User: What surface does this antibody Fv cover on its target, a mechanosensitive ion channel family protein from Planctomycetota?

Target: MKQEEIINLVQQKLDMHQPKDYRLDVEPRSVRQEQDWWFVGVKPSTAGIRRYSYYDVMAQVSREIEDQCGVNITLVPPPSGVRRKD

Starting Fv: VH: QVQLVQSGAEVKKPGASVKVSCKASGYTPFVLYMHWVRQAPGQGLEWMGEISRFFGDTNYNEKFNTRVTMTRDTSTSTVYMELSSLRSEDTAVYYCVLESAGSYNYSFDYWGQGTTVTVSS VL: DIQLTQSPSFLSASVGDRVTITCSASTSDVGLEWYQQKPGKAPKLLIYTNSKLHSGVPSRFSGSGSGTEFTLTISSLQPEDFATYYCHQNFDTPLTFGQGTKLEIK

Modelled complex:
Amino acid sequence: MKQEEIINLVQQKLDMHQPKDYRLDVEPRSVRQEQDWWFVGVKPSTAGIRRYSYYDVMAQVSREIEDQCGVNITLVPPPSGVRRKD
Amino acid sequence: QVQLVQSGAEVKKPGASVKVSCKASGYTPFVLYMHWVRQAPGQGLEWMGEISRFFGDTNYNEKFNTRVTMTRDTSTSTVYMELSSLRSEDTAVYYCVLESAGSYNYSFDYWGQGTTVTVSS
Amino acid sequence: DIQLTQSPSFLSASVGDRVTITCSASTSDVGLEWYQQKPGKAPKLLIYTNSKLHSGVPSRFSGSGSGTEFTLTISSLQPEDFATYYCHQNFDTPLTFGQGTKLEIK
């Protein structure tokens, strides 16, 4: 499966489980494959959202992708309390 | 299965720098962040900072901001913590700690064995 | 910064006792963890997300609490439970630990 397909798949699944007060979006620059595993960066739309607050959403998305598509995937949040500058 | 193996003990003089390594071995597809936590003799635990193992993003405790640097080498599954301008109060055991997504819990599941750094004149 | 304050700092107890250690957080809705540390060893995760038991941890350990007040309970103290216990928050940086509770043999 190609990187662009993984990004679209993850974003599609995130969109099914979005939090009430903010969004979780794939960080396209933070995608990496090691062997059979994909690592996909995910970022909240709003400043000050701590990654603990959305761990359950990320875990659910990872589980659904693995169960439904047979893709090994780990969603990676940004560092706590710090916004990444692009 | 996951093991964190740290570099050996260091003895340093005030003003020097120390660089501690932490190598992750075993199957590690769920390794997200490597944290560094230190413990001075007879004291509690102090978080120093974190680095994303795969993306290299860092976040440091402001107490150490200009003195600590964390880097990684993804080809060897190794993370490094460098502490500069050492003082006697930096004498401590330094732990690397894995934050993993395995079993869908984001917690400090695996700890390295610790690296003792002694700063004395 | 989120401060975590443990109570008591020291506790003497006998094998078979029920032991309770508390942790107060300076802000609400933290996901609280509990760690056990024995001398010369790295801390070991016991409880995560306030009340969830980590794999391989004996069922005599339990965690409870919400908001700002949390407890770790050992229902029947065993000889191997004499250690220092730390609460920890992974909610906001800097990540912080309680000052520790040393549990000693009476």

Reply: It covers a hydrophobic strand surface around W37, F39 and V76, a helix bearing R51, Y52 and Y55, and the loop from P77 to S80. Target residues have no prefix; H: and L: mark the heavy and light chains, each numbered sequentially. All structures and outcomes here are computed, not measured.

User: Trial 1 makes H:Y33F, H:S103P, L:F91Y and L:T93D. H:Y33 lies against R51, P77 and P79 and hydrogen-bonds to that loop's backbone. H:S103 has no steady partner, L:F91 meets Y52, and L:T93 meets S80. I only have budget for improved binders. Does this qualify?

Reply: It qualifies; predicted binding goes up, making this the current lead, on which further substitutions build. H:F33 trades the hydrogen bonds for packing along P77 to P79, and L:Y91 adds a backbone hydrogen bond to R50. H:P103 grazes R63, and L:D93 keeps S80. No substitution can be credited alone.

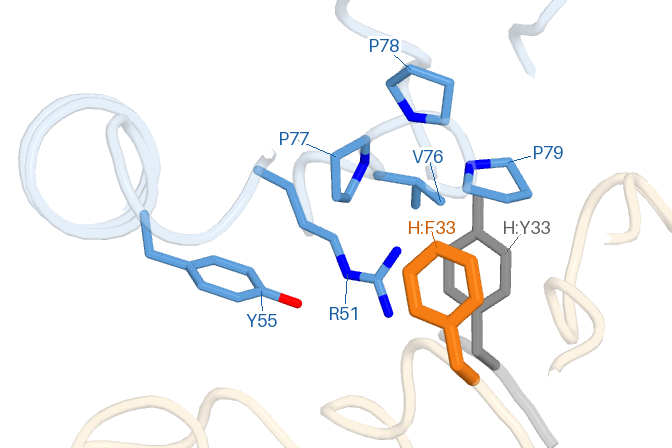
H:Y33F near R51 and P77 to P79, with the old side chain gray, the new one orange and the target blue. Each close-up shows one of several predicted models, with close polar atoms joined by dashes; the description keeps to bonds found in a majority of the models.

User: Trial 2 makes H:Y27L, H:L32F, H:E50S and L:D93E. H:Y27 grazes W37, H:L32 meets V76, H:E50 salt-bridges R51, and L:D93 meets S80. Summarise the binding consequence.

Reply: Greatly reduced predicted binding. The complex is too uncertain to read new contacts from, though losing the R51 salt bridge is a plausible cause.

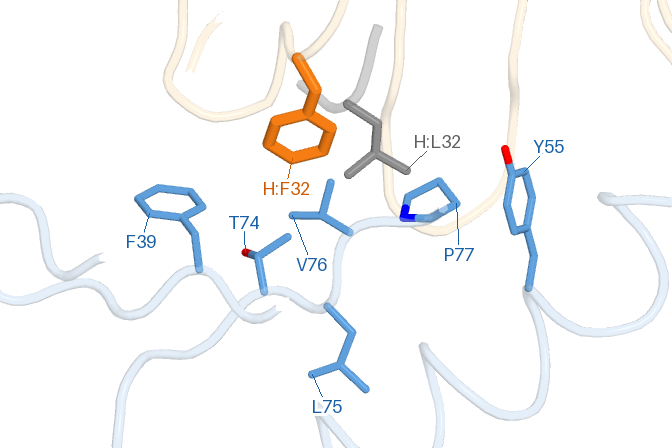
H:L32F near Y55, V76 and P77.

User: Trial 3 makes H:F54Y, H:N105H and L:D93L. H:F54 rests against E34 and F39, H:N105 has no steady partner, and L:D93 meets S80. Assess whether this damages binding.

Reply: It does; modelled binding suffers badly. H:Y54 keeps F39 but loses E34, H:H105 skims the helix, and L:L93 stays against S80. H:E50 and H:N59 each lose a contact with S80, so a looser hold on that loop may contribute.

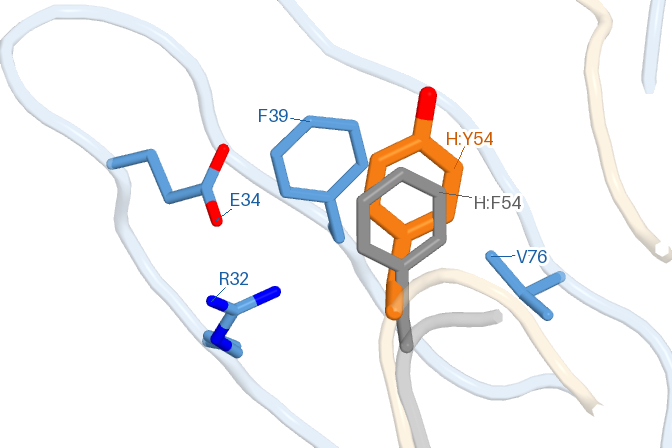
H:F54Y near R32, E34 and F39.

User: Trial 4 makes H:P29Y and H:F55L. The proline touches W37, while the phenylalanine covers S30, G41 and V76. Is this stronger or weaker than the current lead?

Reply: A weaker binder, by prediction. H:Y29 adds F39, while H:L55 loses G41. Leucine may cover this strand surface less well than a flat ring, though either substitution could be responsible.

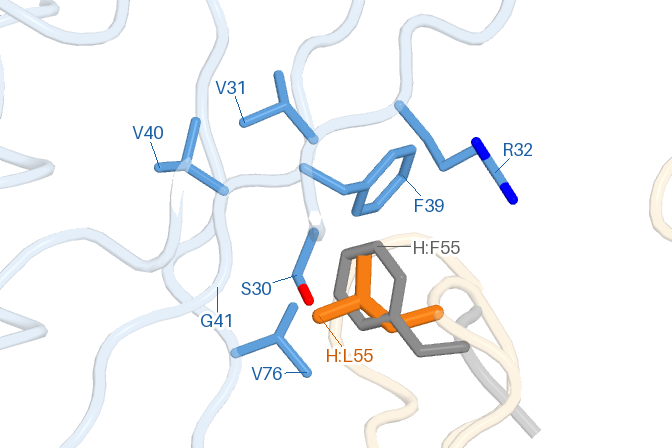
H:F55L near S30, G41 and V76.

User: Trial 5 makes two reversions, H:F33Y and L:Y91F. H:F33 covers R51 and P77 to P79, and L:Y91 engages R50 and Y52. Is binding preserved, improved or reduced?

Reply: Reduced, in the prediction. H:Y33 regains its hydrogen bonds but stops packing against P78, and L:F91 only brushes its neighbours. This suggests that at least one of H:F33 and L:Y91 helps the current lead.

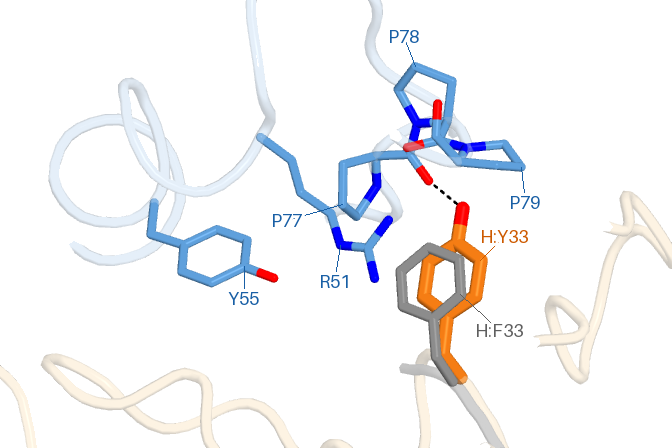
H:F33Y near R51 and P77 to P79.

User: Trial 6 makes H:D57Y and H:Y106I. H:D57 touches P79 and salt-bridges K85; H:Y106 leans on Y55. Does this earn a place in my budget?

Reply: It doesn't; predicted binding goes down. H:Y57 keeps P79 and hydrogen-bonds to S30, and H:I106 meets R51, Y52 and Y55. These gains may not repay the lost salt bridge and the release of S80 by H:N59.

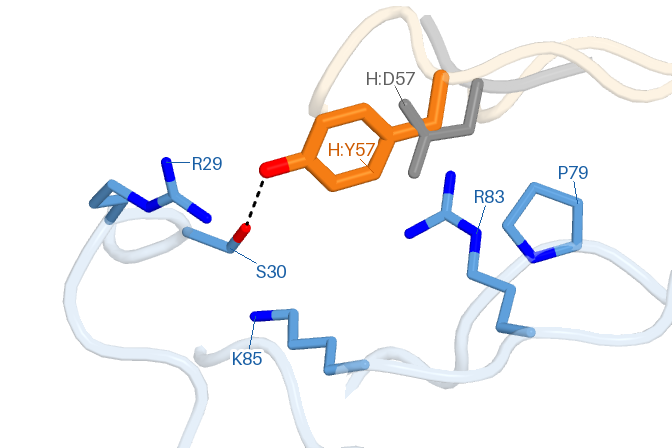
H:D57Y near S30, P79 and K85.

User: Trial 7 makes H:L32P, H:N105M, H:S107G and L:D93T. H:L32 meets V76 and L:D93 meets S80; the other two lack steady partners. What is the consequence for binding?

Reply: Reduced computed binding. H:P32 hardly reaches V76, L:T93 keeps S80, and the other two remain unengaged. H:E99 also loses its hydrogen bond to Y55. Proline restricts a backbone and glycine loosens it, so altered loop shapes may be responsible.

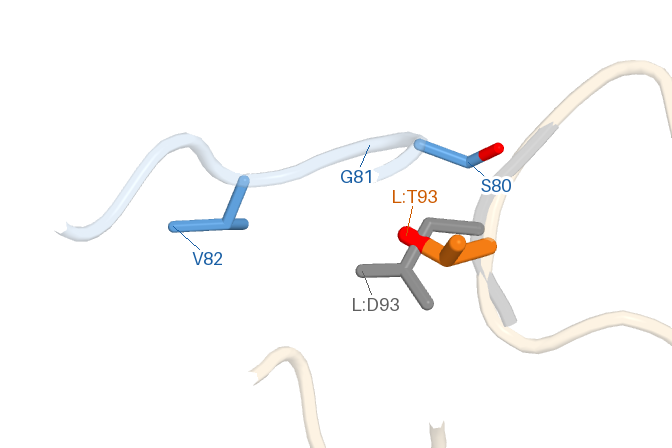
L:D93T near S80 and V82, with the old binder laid onto the new pose.

User: Trial 8 makes H:F30K, H:F54V and L:G31Y. H:F30 touches W37, H:F54 rests against E34 and F39, and L:G31 grazes Y52. Assess whether binding is damaged.

Reply: It isn't; predicted binding improves greatly, and this becomes the current lead. H:K30 keeps W37, H:V54 nestles against R32 and F39, and L:Y31 packs against Y52, as H:E99 now does. The new ring plausibly fills space that glycine leaves empty, and compact valine may suit the strands, but their shares are unresolved.

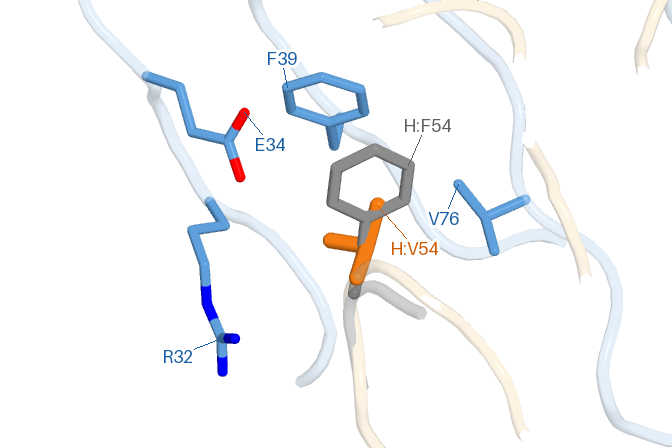
H:F54V near R32, E34 and F39.

User: Trial 9 makes H:P103Q, H:Y106M and L:N90L. H:P103 skims A59 and R63, H:Y106 meets Y55, and L:N90 meets Y52. Stronger or weaker?

Reply: Neither; it is predicted to bind about equally, so the current lead stays. H:M106 spreads across R51, Y52 and Y55, while H:Q103 disengages and L:L90 only brushes Y52. Gains and losses may cancel.

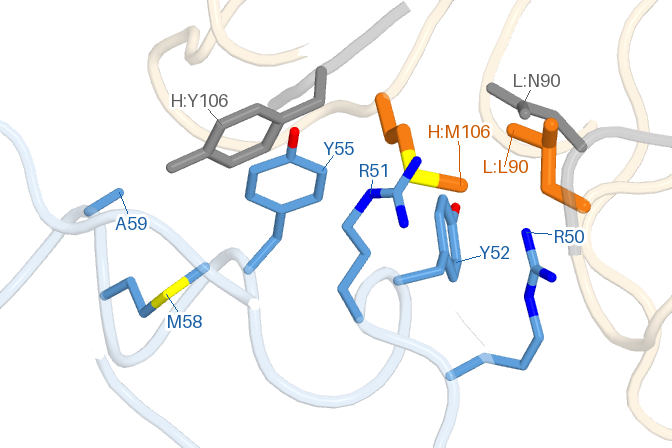
H:Y106M and L:N90L near R51, Y52 and Y55.

User: Trial 10 makes H:E99Y, H:P103F and H:Y106I, all in CDR-H3. H:E99 salt-bridges R51 and hydrogen-bonds to Y52 and Y55, H:P103 skims the helix, and H:Y106 meets Y55. Is binding preserved, improved or reduced?

Reply: Reduced, as modelled. The binder shifts, and H:F103 reaches Y55 and M58, but H:Y99 and H:I106 hold nothing steadily. Losing the glutamate's polar network is a likely cost.

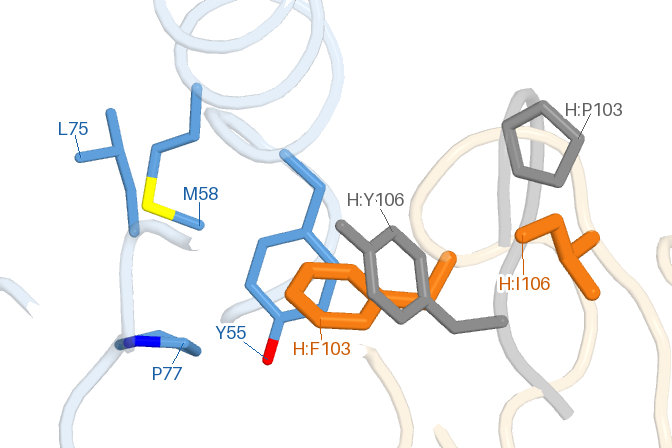
H:P103F and H:Y106I near Y55 and M58, with the old binder laid onto the new pose.

User: Trial 11 makes H:E50L, H:S52F, H:Y106W and L:Y91L. H:E50 holds R51, P79 and the S80 backbone, H:S52 grazes V76, H:Y106 meets Y55, and L:Y91 meets R50. Does it qualify for my budget?

Reply: It doesn't; predicted binding falls sharply. In a shifted pose, H:F52 covers V76 and P79, H:W106 adds Y52, and L:L91 keeps R50, but H:L50 scarcely reaches R51. Extra hydrophobic contact probably cannot replace a charged partner for that arginine.

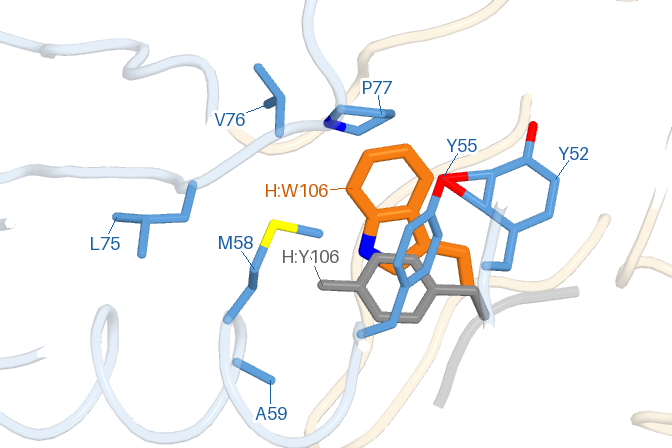
H:Y106W near Y52 and Y55.

User: Trial 12 makes H:L32F and L:Y91L. H:L32 sits among Y55, V76 and P77, and L:Y91 meets R50. Summarise the effect.

Reply: Reduced predicted binding. H:F32 adds T74 and L75, and L:L91 makes a backbone hydrogen bond to R50. However, H:P29 loses its hydrogen bond to T74 and H:R53 its salt bridge with E34, so the larger ring may displace its neighbours.

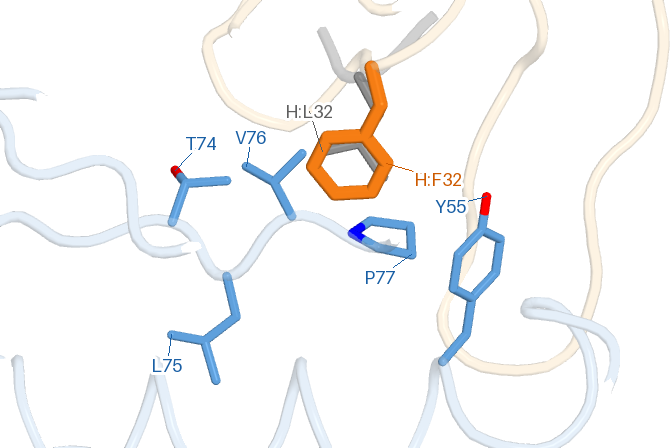
H:L32F near Y55 and T74 to P77.

User: Trial 13 makes H:F33Q, H:Y106W and L:Y91D. H:F33 covers R51 and the prolines, H:Y106 meets Y55, and L:Y91 meets R50. Does this damage binding?

Reply: It does; computed binding suffers. The pose moves, with H:Q33 hydrogen-bonding to the P77 backbone, H:W106 adding Y52 and A59, and L:D91 salt-bridging R50. These apparently fail to offset the lost ring packing and the broken salt bridge between H:E99 and R51.

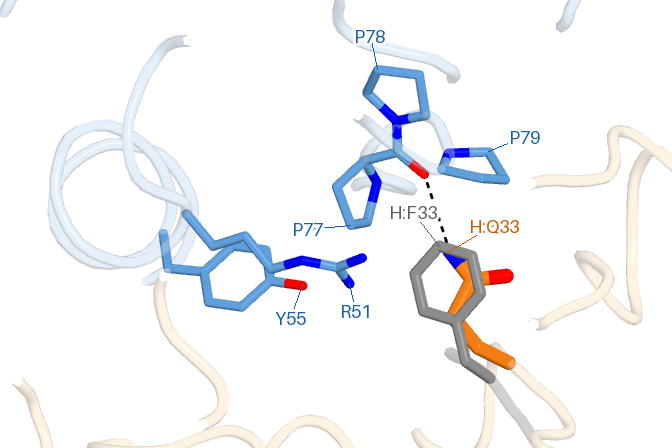
H:F33Q near R51 and P77 to P79.

User: Trial 14 makes H:P29F, H:V54F, H:F55Y and H:Y104G. H:P29 touches W37 and F39, H:V54 touches R32 and F39, H:F55 covers S30, G41 and V76, and H:Y104 has no steady partner. Stronger or weaker than the current lead?

Reply: Much weaker, by prediction. H:F29 keeps the same partners, H:F54 stops packing against R32, H:Y55 swaps G41 for R32 and hydrogen-bonds to the S30 backbone, and H:G104 stays unengaged. These contacts don't explain so large a drop.

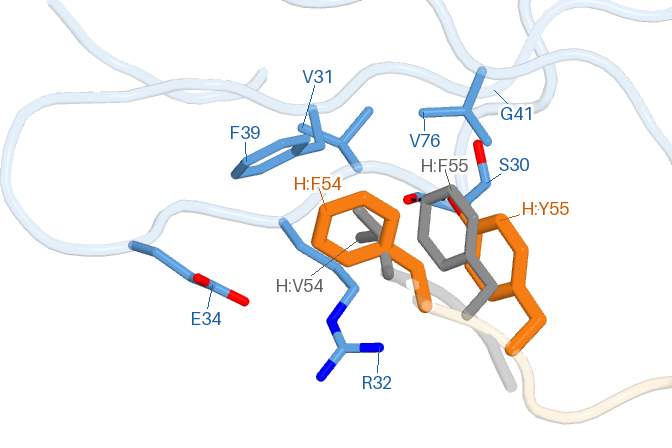
H:F55Y and H:V54F near S30, R32 and F39.

User: Trial 15 makes H:F33M and H:N59E. H:F33 covers R51 and the prolines, and H:N59 hydrogen-bonds to the S80 backbone. Is binding preserved, improved or reduced?

Reply: Greatly reduced, in the prediction. H:M33 keeps only P77 and P79, H:E59 merely brushes the loop, and H:E50 also loses its bond to S80. Both substitutions may loosen the same loop.

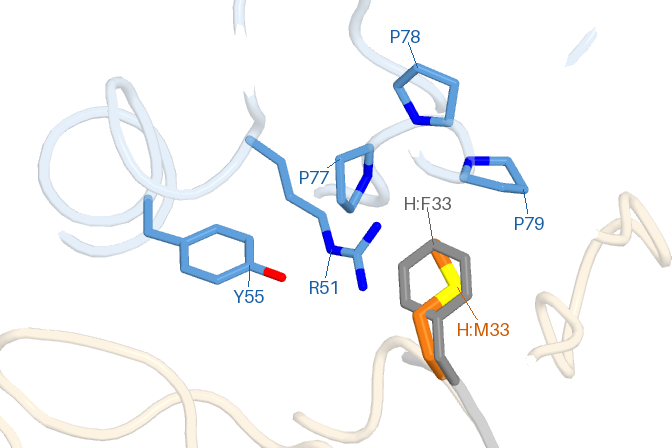
H:F33M near R51 and P77 to P79.

User: Trial 16 makes H:F55Y and H:A101V. H:F55 covers S30, G41 and V76, while H:A101 has no steady partner. Is this one worth my budget?

Reply: It is; predicted binding goes up, and it becomes the current lead. In a shifted pose, H:Y55 hydrogen-bonds to the S30 backbone and touches R32, V76, P78 and P79, while H:F33 releases the latter two. H:Y27 settles against E34 and W37, and H:K30 salt-bridges E66. Tyrosine plausibly helps by adding a hydroxyl while keeping the ring, though trial 14 shows it is no guarantee, and the unengaged H:V101 could act indirectly.

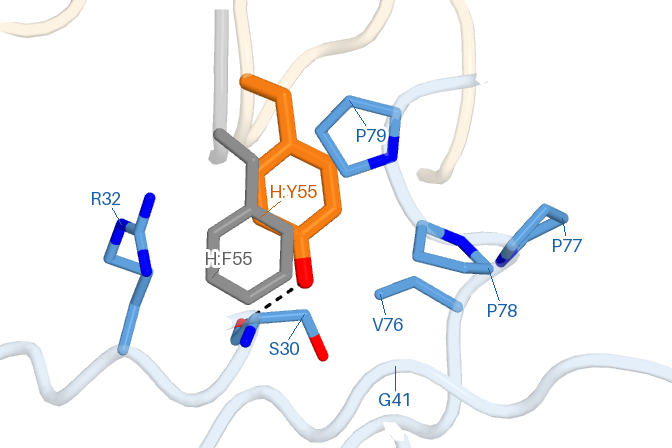
H:F55Y near S30, R32, V76, P78 and P79.

User: Trial 17 makes H:K30H, H:R53G, H:G56Y and L:Y91V. H:K30 holds W37 and E66, H:R53 holds E34 and F39, H:G56 has no steady partner, and L:Y91 skims R50, Y52 and S53. Summarise the consequence.

Reply: Sharply reduced modelled binding. H:H30 keeps only W37, H:G53 and H:Y56 are unengaged, and L:V91 meets R50 and Y52. The binder moves, and H:Y27 leaves E34 and W37. Losing the salt bridges to E34 and E66 probably contributes.

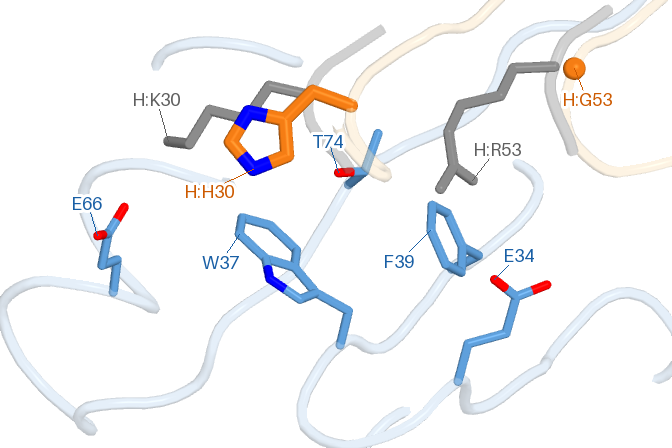
H:K30H and H:R53G near E34, W37 and E66.

User: Trial 18 makes H:N105M, H:Y106I and L:L95P. H:N105 hydrogen-bonds to D56, H:Y106 meets Y55 and hydrogen-bonds to the L75 backbone, and L:L95 grazes Y52. Assess whether this harms binding.

Reply: It does; predicted binding suffers. H:M105 only brushes Y52 and Y55, H:I106 keeps Y55, and L:P95 disengages. The nonpolar replacements give up the bonds to D56 and L75, which may explain the decline.

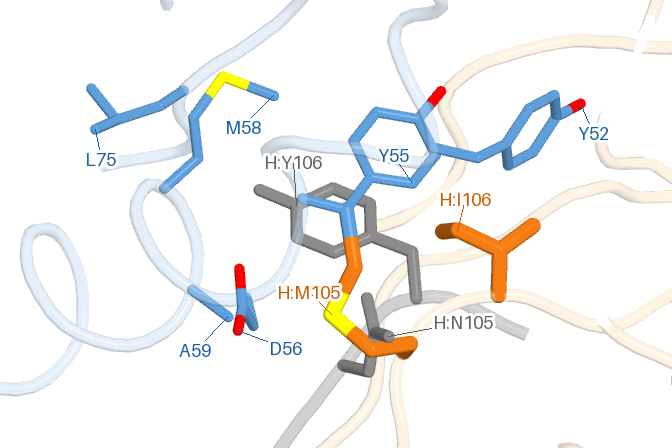
H:Y106I and H:N105M near Y55, D56 and L75.

User: Which design is best overall, and what does this target want?

Reply: The trial 16 design, predicted to bind far better than the start, with a confidently modelled interface. It carries H:F30K, H:Y33F, H:F54V, H:F55Y, H:A101V, H:S103P, L:G31Y, L:F91Y and L:T93D.

Final Fv: VH: QVQLVQSGAEVKKPGASVKVSCKASGYTPKVLFMHWVRQAPGQGLEWMGEISRVYGDTNYNEKFNTRVTMTRDTSTSTVYMELSSLRSEDTAVYYCVLESVGPYNYSFDYWGQGTTVTVSS VL: DIQLTQSPSFLSASVGDRVTITCSASTSDVYLEWYQQKPGKAPKLLIYTNSKLHSGVPSRFSGSGSGTEFTLTISSLQPEDFATYYCHQNYDDPLTFGQGTKLEIK

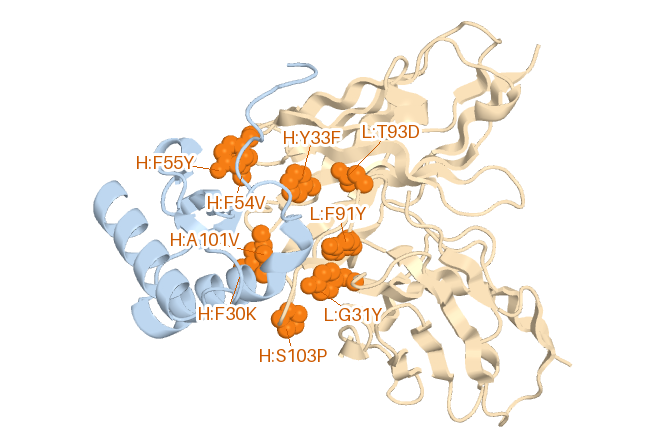
The final complex, with the target pale blue, the binder pale orange and side chains that differ from the start as orange spheres.

Because substitutions come in groups, individual preferences are inferences. The predictions favor complementary charges: acidic H:E50 and H:E99 at R51, and basic H:R53 and H:K30 at E34 and E66. They favor aromatic rings at H:F33 against R51 and P77, H:Y55 between the strands and the proline loop, and L:Y31 against Y52. Smaller nonpolar side chains suit H:P29, H:L32 and H:V54 over W37, F39 and V76, while H:N105 and H:Y106 supply hydrogen bonds to D56 and L75.

They disfavor removing those charges or hydrogen bonds, enlarging the compact positions into aromatics, and replacing the H:F33 ring with a flexible chain, even when new contacts appear elsewhere.